A nanobody against a RelE/StbE family toxin

The surface this nanobody covers is mostly one helix, on which acidic side chains lie among aromatic and aliphatic ones, together with the loop that follows it and the start of the chain. It belongs to an mRNA interferase toxin of the RelE/StbE family, from a type II toxin-antitoxin system of Spirochaetota. All structures and binding effects described here are computed, not measured.

Target: MTVKKYKINIYPSAEKDLLEIKEYFVNKLKTSPNNLFQKFYDSLDLLEFNPTIHSLVKDTYLNQLGYRMYPIDNFLVFYVIVNDEIQIHRFLYGKRDYLLIL

Starting nanobody: QVQLQESGGGLVQAGGSLRLSCAASGYSISNLVVGWYRQAPGKEREFVAAITVSGSTLYADSVKGRFTISRDNAKNTVYLQMNSLKPEDTAVYYCAAKEPFRGDVTYWGQGTQVTVSS

Co-folded model of the target and the binder:
Amino acid sequence: MTVKKYKINIYPSAEKDLLEIKEYFVNKLKTSPNNLFQKFYDSLDLLEFNPTIHSLVKDTYLNQLGYRMYPIDNFLVFYVIVNDEIQIHRFLYGKRDYLLIL
Amino acid sequence: QVQLQESGGGLVQAGGSLRLSCAASGYSISNLVVGWYRQAPGKEREFVAAITVSGSTLYADSVKGRFTISRDNAKNTVYLQMNSLKPEDTAVYYCAAKEPFRGDVTYWGQGTQVTVSS
């Protein structure tokens, strides 16, 4: 049996978000982000089993762009599905106004 | 070469329970992300549950609170405990797996039939 194959693509914008989170944890909080990042990478593995499990974002503009989001701790992952690619666009602290940043 | 074999299916009355097993051979289950799909006659295959190497889990909304996925690395096996079964849970259940991070979902079992009668 063959399942439609999805490829995870972590966009440069999301990689930059990860670096900013690491800097915040290490420099401001004086703690490791490793547990948070493990949850993030686990969530990507789970997405490949069911990419549409999370609803489209309700904001009209982001919805039309195809954005989906889900939480990990106090952070939000934003992604889109384009053809056979799961594109991870952002990983943002959940109290930020993501409508201004996306 | 990873080989997956499902077992534990059968006939059960509504409200009953079954535990499905997905035994791996040729590879250690401890290095795989493992999940279950199901397919009823005339329907598209649907996701049921998955568990990562670290133990994080994901469930379809239709099974949350009733089904539990777990792994036993010593037995090289992943389990799907199915409680409070309903006729709509009737399907062939397939075990599937991928290598973490960059792997695709490419390893599949042959399926085990679950039939829930009223």

Numbering runs sequentially along each chain, without an antibody scheme. Substitutions are always in the binder, and each variant is made from and compared with the working design, the best so far. At the outset, the binder's CDR2 lies over target Asp42 and Leu46, its CDR3 meets Tyr41, Asp45 and Glu48, and its framework touches Met1, Val3 and Phe49.

1. L58Y replaces a CDR2 leucine that packs on target Leu46 and Ile53. Predicted affinity falls sharply, and no reliable complex is modelled. A rigid ring with a polar tip may fit this nonpolar patch poorly, though there are no new contacts to confirm it.

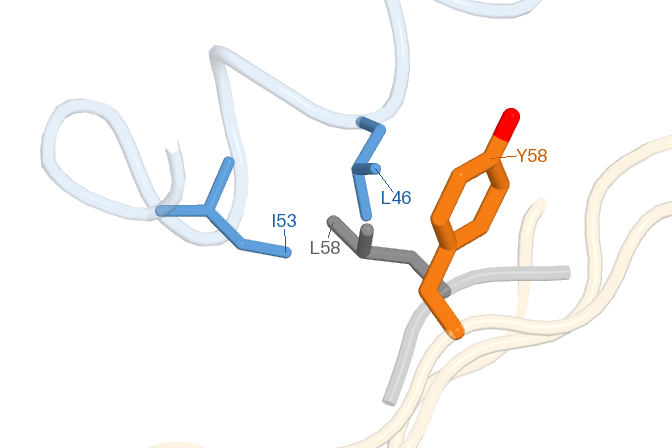
L58Y beside target Leu46 and Ile53, with the old side chain gray, the new one orange and target residues blue, as in all close-ups. Only one of the repeated predictions is pictured each time, with dashes for its possible hydrogen bonds; a bond that most other predictions lack is treated as absent in the text.

2. I51L in CDR2 and A97I in CDR3 alter residues that only graze target Leu46 and Phe49, respectively. The variant is expected to be a much weaker binder and has no dependable placement on the toxin. Such marginal contacts do not explain the loss.

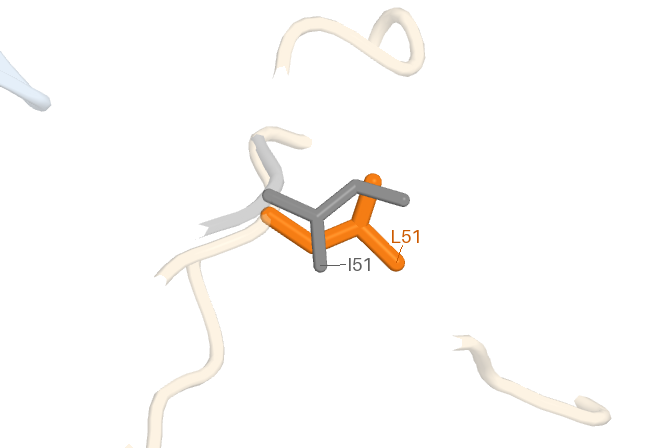
I51L, with no target residue near enough to be drawn.

3. S56K removes a hydrogen bond to target Asp42, while K98Y removes a CDR3 lysine that forms salt bridges with target Asp45 and Glu48 and rests on Phe49. Predicted affinity drops steeply, leaving the binding mode uncertain. Tyrosine cannot balance the two acids, a plausible cost, but either substitution could be responsible.

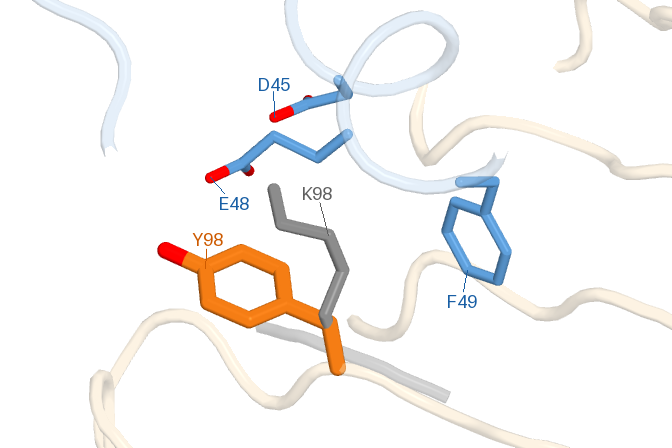
K98Y with target Asp45, Glu48 and Phe49, the variant laid onto the earlier design's pose.

4. S54F changes a CDR2 serine hydrogen-bonded to target Asp42, and K98R changes the lysine bridging target Asp45 and Glu48. A much weaker binder is expected. Binder Phe54 packs on target Gln38 and Asp42, and binder Thr52 takes up a hydrogen bond to Asp42. The arginine pairs with Glu48 alone, and binder Val105 leaves target Phe49. Positive charge may not suffice without the right geometry, although the two substitutions are not separated.

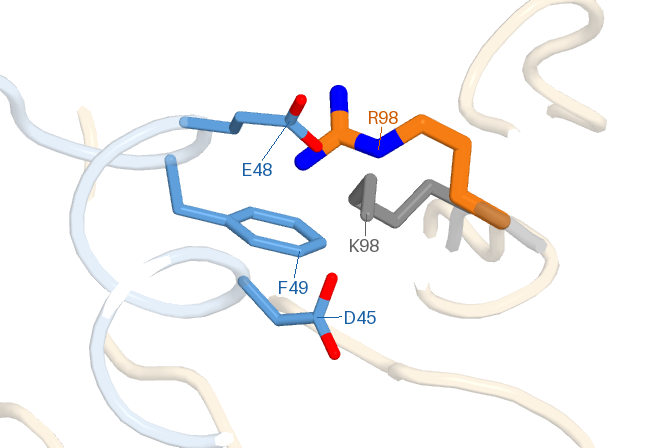
K98R with target Asp45, Glu48 and Phe49.

5. K98N shortens and neutralizes the same bridging lysine, and G103W enlarges a CDR3 glycine that scarcely reaches target Glu48. The predicted loss of affinity is large, and the complex cannot be modelled with confidence. Missing salt bridges, a crowded loop or both may be the cause.

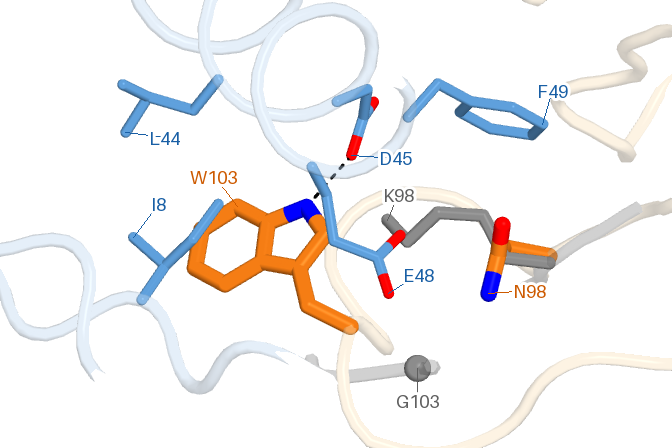
G103W and K98N with target Ile8, Leu44, Asp45, Glu48 and Phe49.

6. V33L, G35I, T52N and A96L come together. Binder Val33 packs on target Asp45 and Phe49, binder Thr52 lies on target Asp42 and Leu46, and the glycine and alanine just brush Phe49. This variant is expected to bind far more weakly, with no trustworthy pose. Three side chains grow around one target ring, which suggests overcrowding.

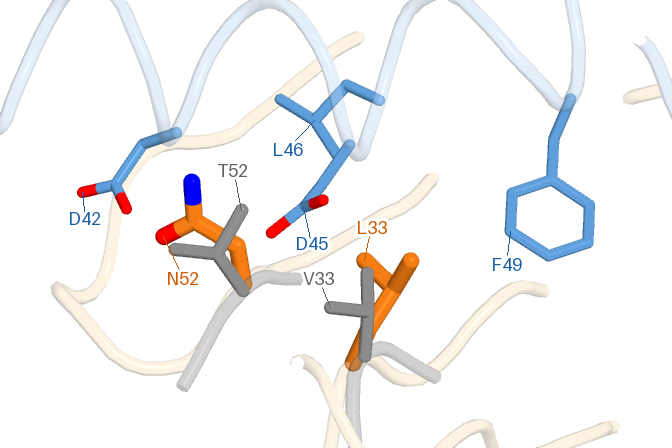
V33L and T52N with target Asp42, Asp45, Leu46 and Phe49.

7. T52V exchanges a hydroxyl for a methyl group in the threonine lying against target Asp42 and Leu46. Predicted affinity falls a long way, and the nanobody has no settled position. Since the two residues are nearly the same shape, the likely problem is a wholly nonpolar group beside the aspartate's charge.

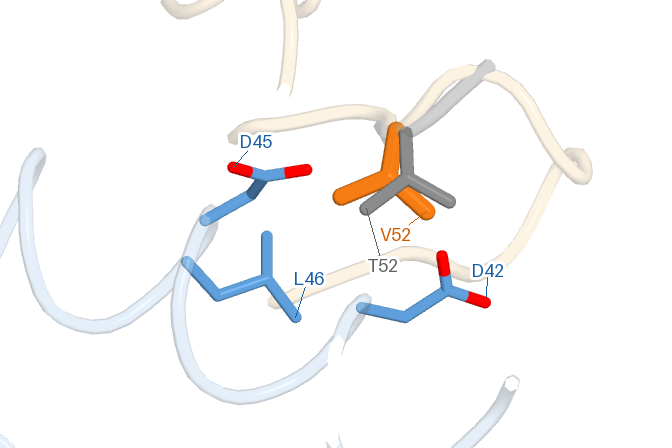
T52V with target Asp42, Asp45 and Leu46.

8. P100S replaces a CDR3 proline in faint contact with target Asp45. The result is expected to be a far weaker binder. The serine hydrogen-bonds to Asp45, and binder Phe101 reaches target Leu44, but binder Ser56 loses its bond to target Asp42 and binder Val105 comes off Phe49. The new bond apparently fails to repay these shifts elsewhere.

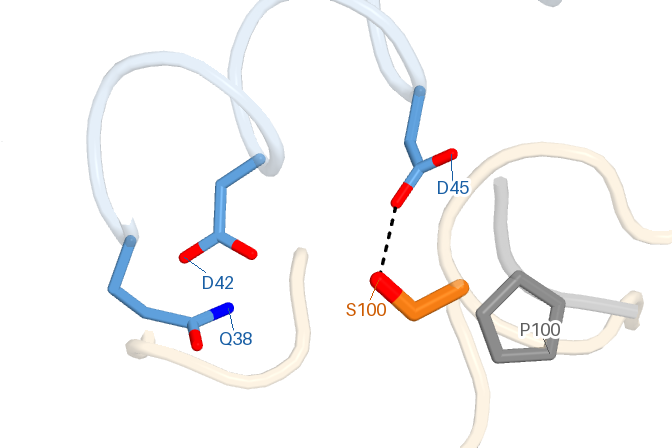
P100S with target Gln38, Asp42 and Asp45.

9. A50G removes a CDR2 methyl group that sits on target Phe49. Predicted affinity falls. The glycine makes only glancing contact with target Leu46, and binder Val105 also loses Phe49. The methyl probably fills a small space against the ring that glycine leaves empty.

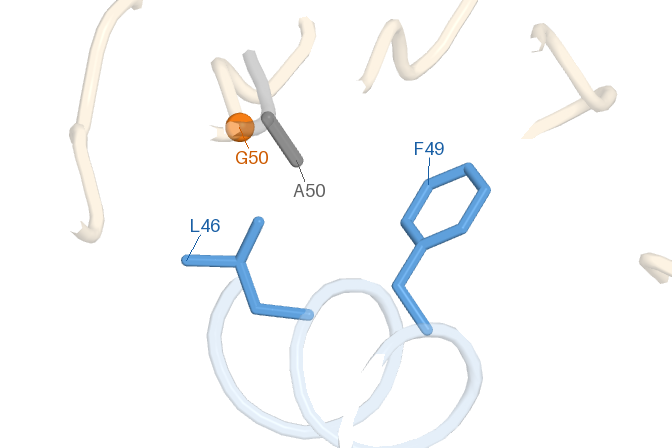
A50G with target Leu46 and Phe49.

10. T52S removes a methyl group from the threonine against target Asp42 and Leu46. Predicted affinity rises, and this becomes the working design. Serine keeps both contacts, and binder Asp104 is no longer close to the like charge of target Glu48. Taken with T52V, this suggests that the site suits a hydroxyl with little bulk around it.

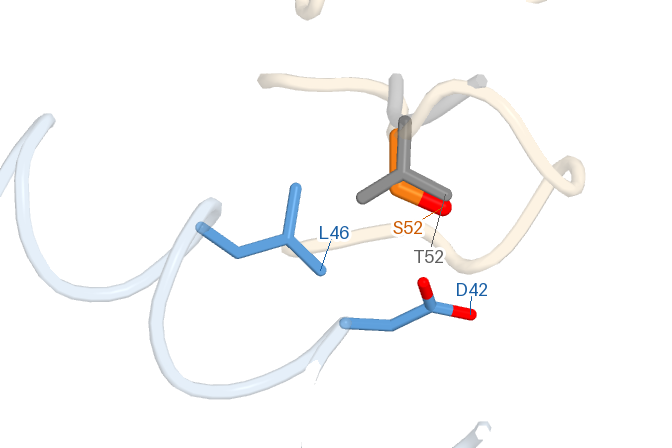
T52S with target Asp42 and Leu46.

11. S52G and S54R replace the CDR2 serines touching target Asp42. F101E replaces a CDR3 ring on target Tyr41, and G103Y the glycine near target Glu48. The combination is expected to be a weaker binder. The new tyrosine packs on target Ile8, Asp45 and Glu48 and hydrogen-bonds to Asp45, the arginine lies on Gln38 and Asp42, and the CDR2 backbone bonds to Asp42. However, position 52 nearly loses contact, position 101 leaves Tyr41, and binder Lys98 loses its salt bridge to Asp45. These losses, with an added acid near an acidic helix, may outweigh the gains.

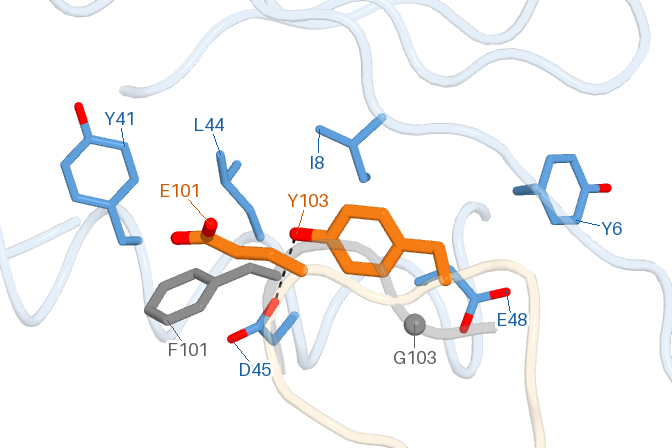
G103Y and F101E with target Tyr6, Ile8, Tyr41, Leu44, Asp45 and Glu48.

12. V33A trims a CDR1 valine on target Asp45 and Phe49, and S54G removes a hydroxyl bonded to target Asp42. In CDR3, P100A replaces the proline grazing Asp45, and V105I extends a valine on Phe49. A stronger binder is expected, and all four are carried forward. Binder Ala33 still touches Phe49, Ala100 still only grazes Asp45, and Ile105 reaches Glu48 as well as Phe49. Asp42 now accepts hydrogen bonds from binder Ser52 and the backbone of Gly54, and binder Lys98 adds packing on Asp45. Smaller residues may let the helix settle closer, but no single substitution can be credited.

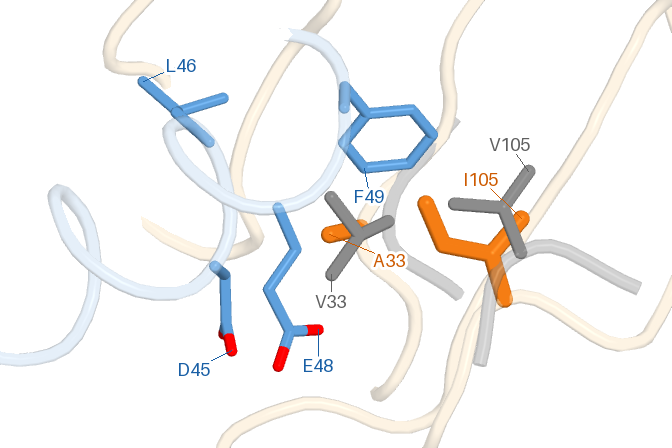
V33A and V105I with target Asp45, Leu46, Glu48 and Phe49.

13. G35P, G54Y and G103P replace three glycines, which respectively skim target Phe49, bond through the backbone to Asp42 and skim Glu48. K98L replaces the lysine paired with target Asp45 and Glu48. Predicted affinity declines greatly, and no convincing complex emerges. Leucine cannot form salt bridges, and the prolines may distort the backbone, so several causes are possible.

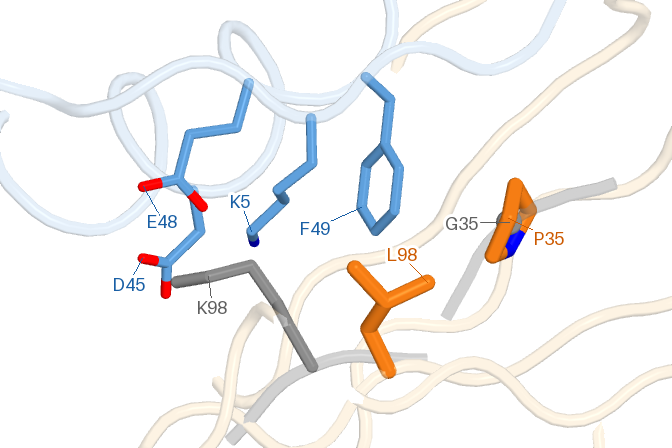
K98L and G35P with target Lys5, Asp45, Glu48 and Phe49.

14. G35Y and G103A add side chains to the glycines that lie just within reach of target Phe49 and Glu48, respectively. The pair is expected to give a much weaker binder, whose placement is unreliable. There may be no room for a ring at position 35, or CDR3 may need the backbone freedom of glycine.

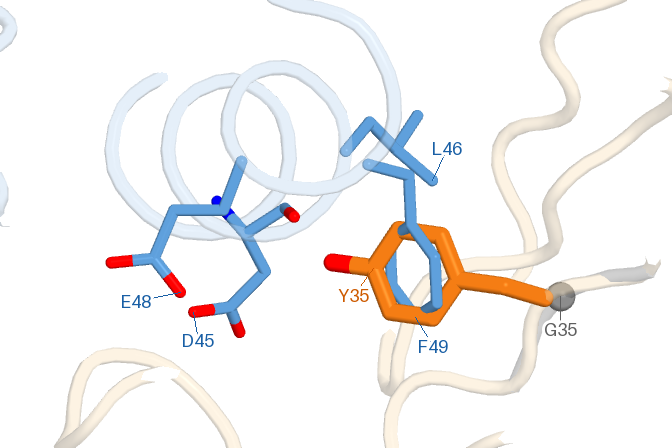
G35Y with target Asp45, Leu46, Glu48 and Phe49, the variant laid onto the earlier design's pose.

15. L58W replaces the leucine on target Leu46 and Ile53. F101Y adds a hydroxyl to the ring on target Tyr41, at a residue whose backbone bonds to Asp45. Predicted affinity rises, and both enter the working design. The tryptophan spreads over target Ser43, Leu46, Leu47, Ile53, His54 and Tyr70, while the tyrosine keeps the old contacts and adds packing and a hydrogen bond at Asp42. Either could supply the gain. Given L58Y, any benefit at position 58 probably reflects the indole's particular shape and breadth more than aromatic character as such.

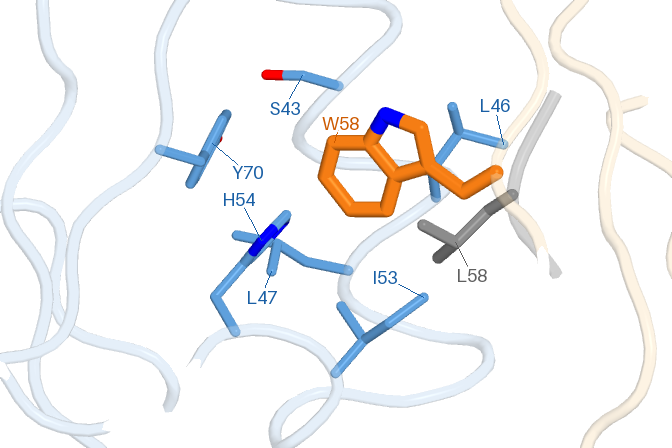
L58W with target Ser43, Leu46, Leu47, Ile53, His54 and Tyr70.

16. V34I lengthens a CDR1 valine that hardly meets target Phe49. Predicted affinity is essentially unchanged, and the working design keeps valine. Isoleucine makes the same marginal contact, so its extra carbon seems to offer the target nothing.

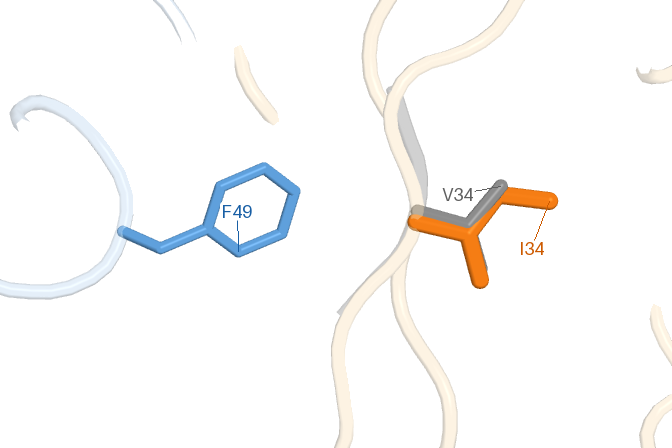
V34I with target Phe49.

17. V34L, V53D and G103D alter residues at the fringes of target Phe49, Asp42 and Glu48, respectively. Y101W replaces the tyrosine that packs on target Tyr41 and bonds to Asp42. This is expected to be a much weaker binder. Binder Asp53 sits close to target Asp42 and Asp45, and binder Gly54 loses its bond to Asp42. The tryptophan keeps the backbone bond to Asp45 but moves onto target Ile8, Ile10 and Leu44, while positions 34 and 103 stay peripheral. Charge repulsion and the lost bonds to Asp42 are likely contributors.

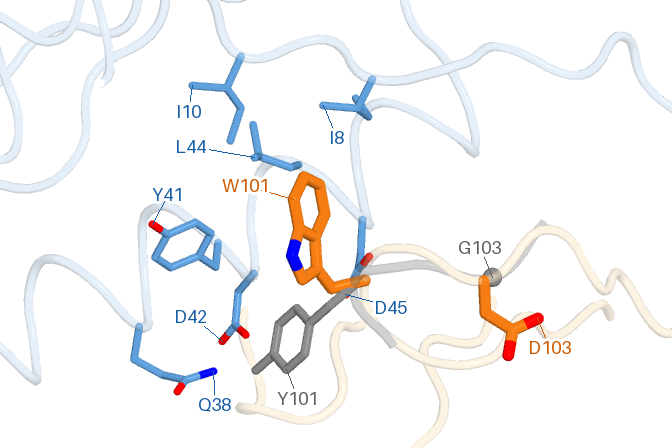
Y101W and G103D with target Ile8, Ile10, Gln38, Tyr41, Asp42, Leu44 and Asp45.

18. K98H alone replaces the lysine that packs on target Asp45, Glu48 and Phe49 and pairs with both acids. Predicted affinity falls. Histidine still touches all three and hydrogen-bonds to Glu48 and the backbone of Asp45, but the salt bridges are gone and binder Ile105 leaves Phe49. A shorter, mostly neutral side chain appears to be an incomplete substitute between two carboxylates.

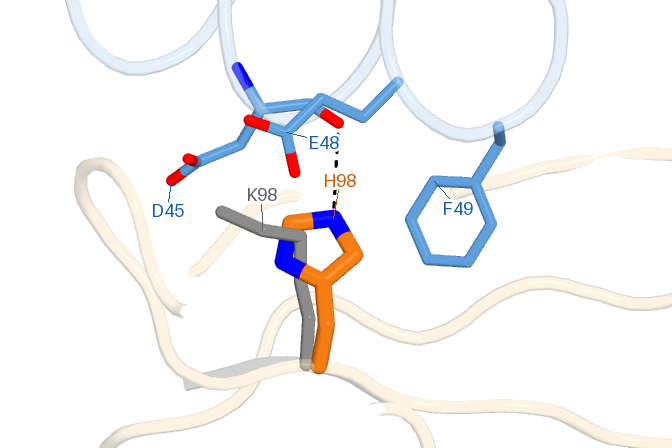
K98H with target Asp45, Glu48 and Phe49.

19. W58H shrinks the tryptophan covering the patch around target Leu46 and Ile53. With it come V34T and A96F, at residues bordering target Phe49, and G103L, bordering Glu48. A far weaker binder is expected, and its pose is not established. Histidine probably covers less of the patch, though added bulk at positions 96 and 103 could matter as much.

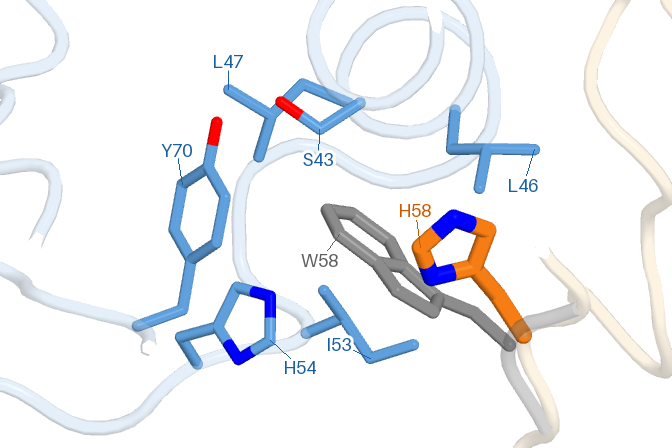
W58H with target Ser43, Leu46, Leu47, Ile53, His54 and Tyr70, the variant laid onto the earlier design's pose.

The best design overall is variant 15, which carries V33A, T52S, S54G, L58W, P100A, F101Y and V105I. It is expected to be a much stronger binder than the starting nanobody, and its interface is modelled with confidence.

Final nanobody: QVQLQESGGGLVQAGGSLRLSCAASGYSISNLAVGWYRQAPGKEREFVAAISVGGSTWYADSVKGRFTISRDNAKNTVYLQMNSLKPEDTAVYYCAAKEAYRGDITYWGQGTQVTVSS

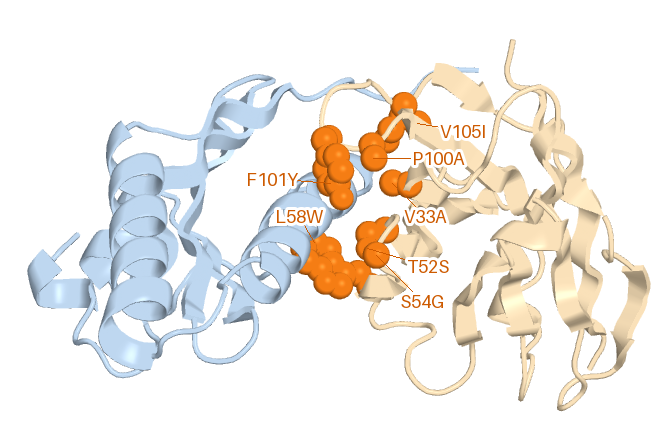
The whole final complex, with the target pale blue, the binder pale orange and side chains that differ from the start as orange spheres.

The predictions favor a binder that meets the helix's acids with well-placed partners. Target Asp45 and Glu48 are best served by lysine at binder position 98, since every variant that replaces it has lower predicted affinity, although only histidine is tested alone. Target Asp42 takes hydrogen bonds from a serine at 52, a glycine backbone at 54 and a tyrosine at 101, which also packs on target Tyr41.

On the nonpolar side, target Phe49 is enclosed by binder Ala33, Tyr37, Phe47, Ala50, Lys98 and Ile105, and even the methyl of Ala50 counts. The patch around target Leu46 and Ile53 accommodates tryptophan at 58, whose share of the gain is not separated from that of Tyr101. The framework contacts with target Met1 and Val3 persist, but the residues making them are never varied.

The predictions argue against tyrosine at 58, valine at 52, serine at 100 and glycine at 50. Less firmly, because the evidence comes from combined substitutions, they discourage new acids facing the helix, bulky residues at 54 or 96, and replacement of the glycines at 35 and 103.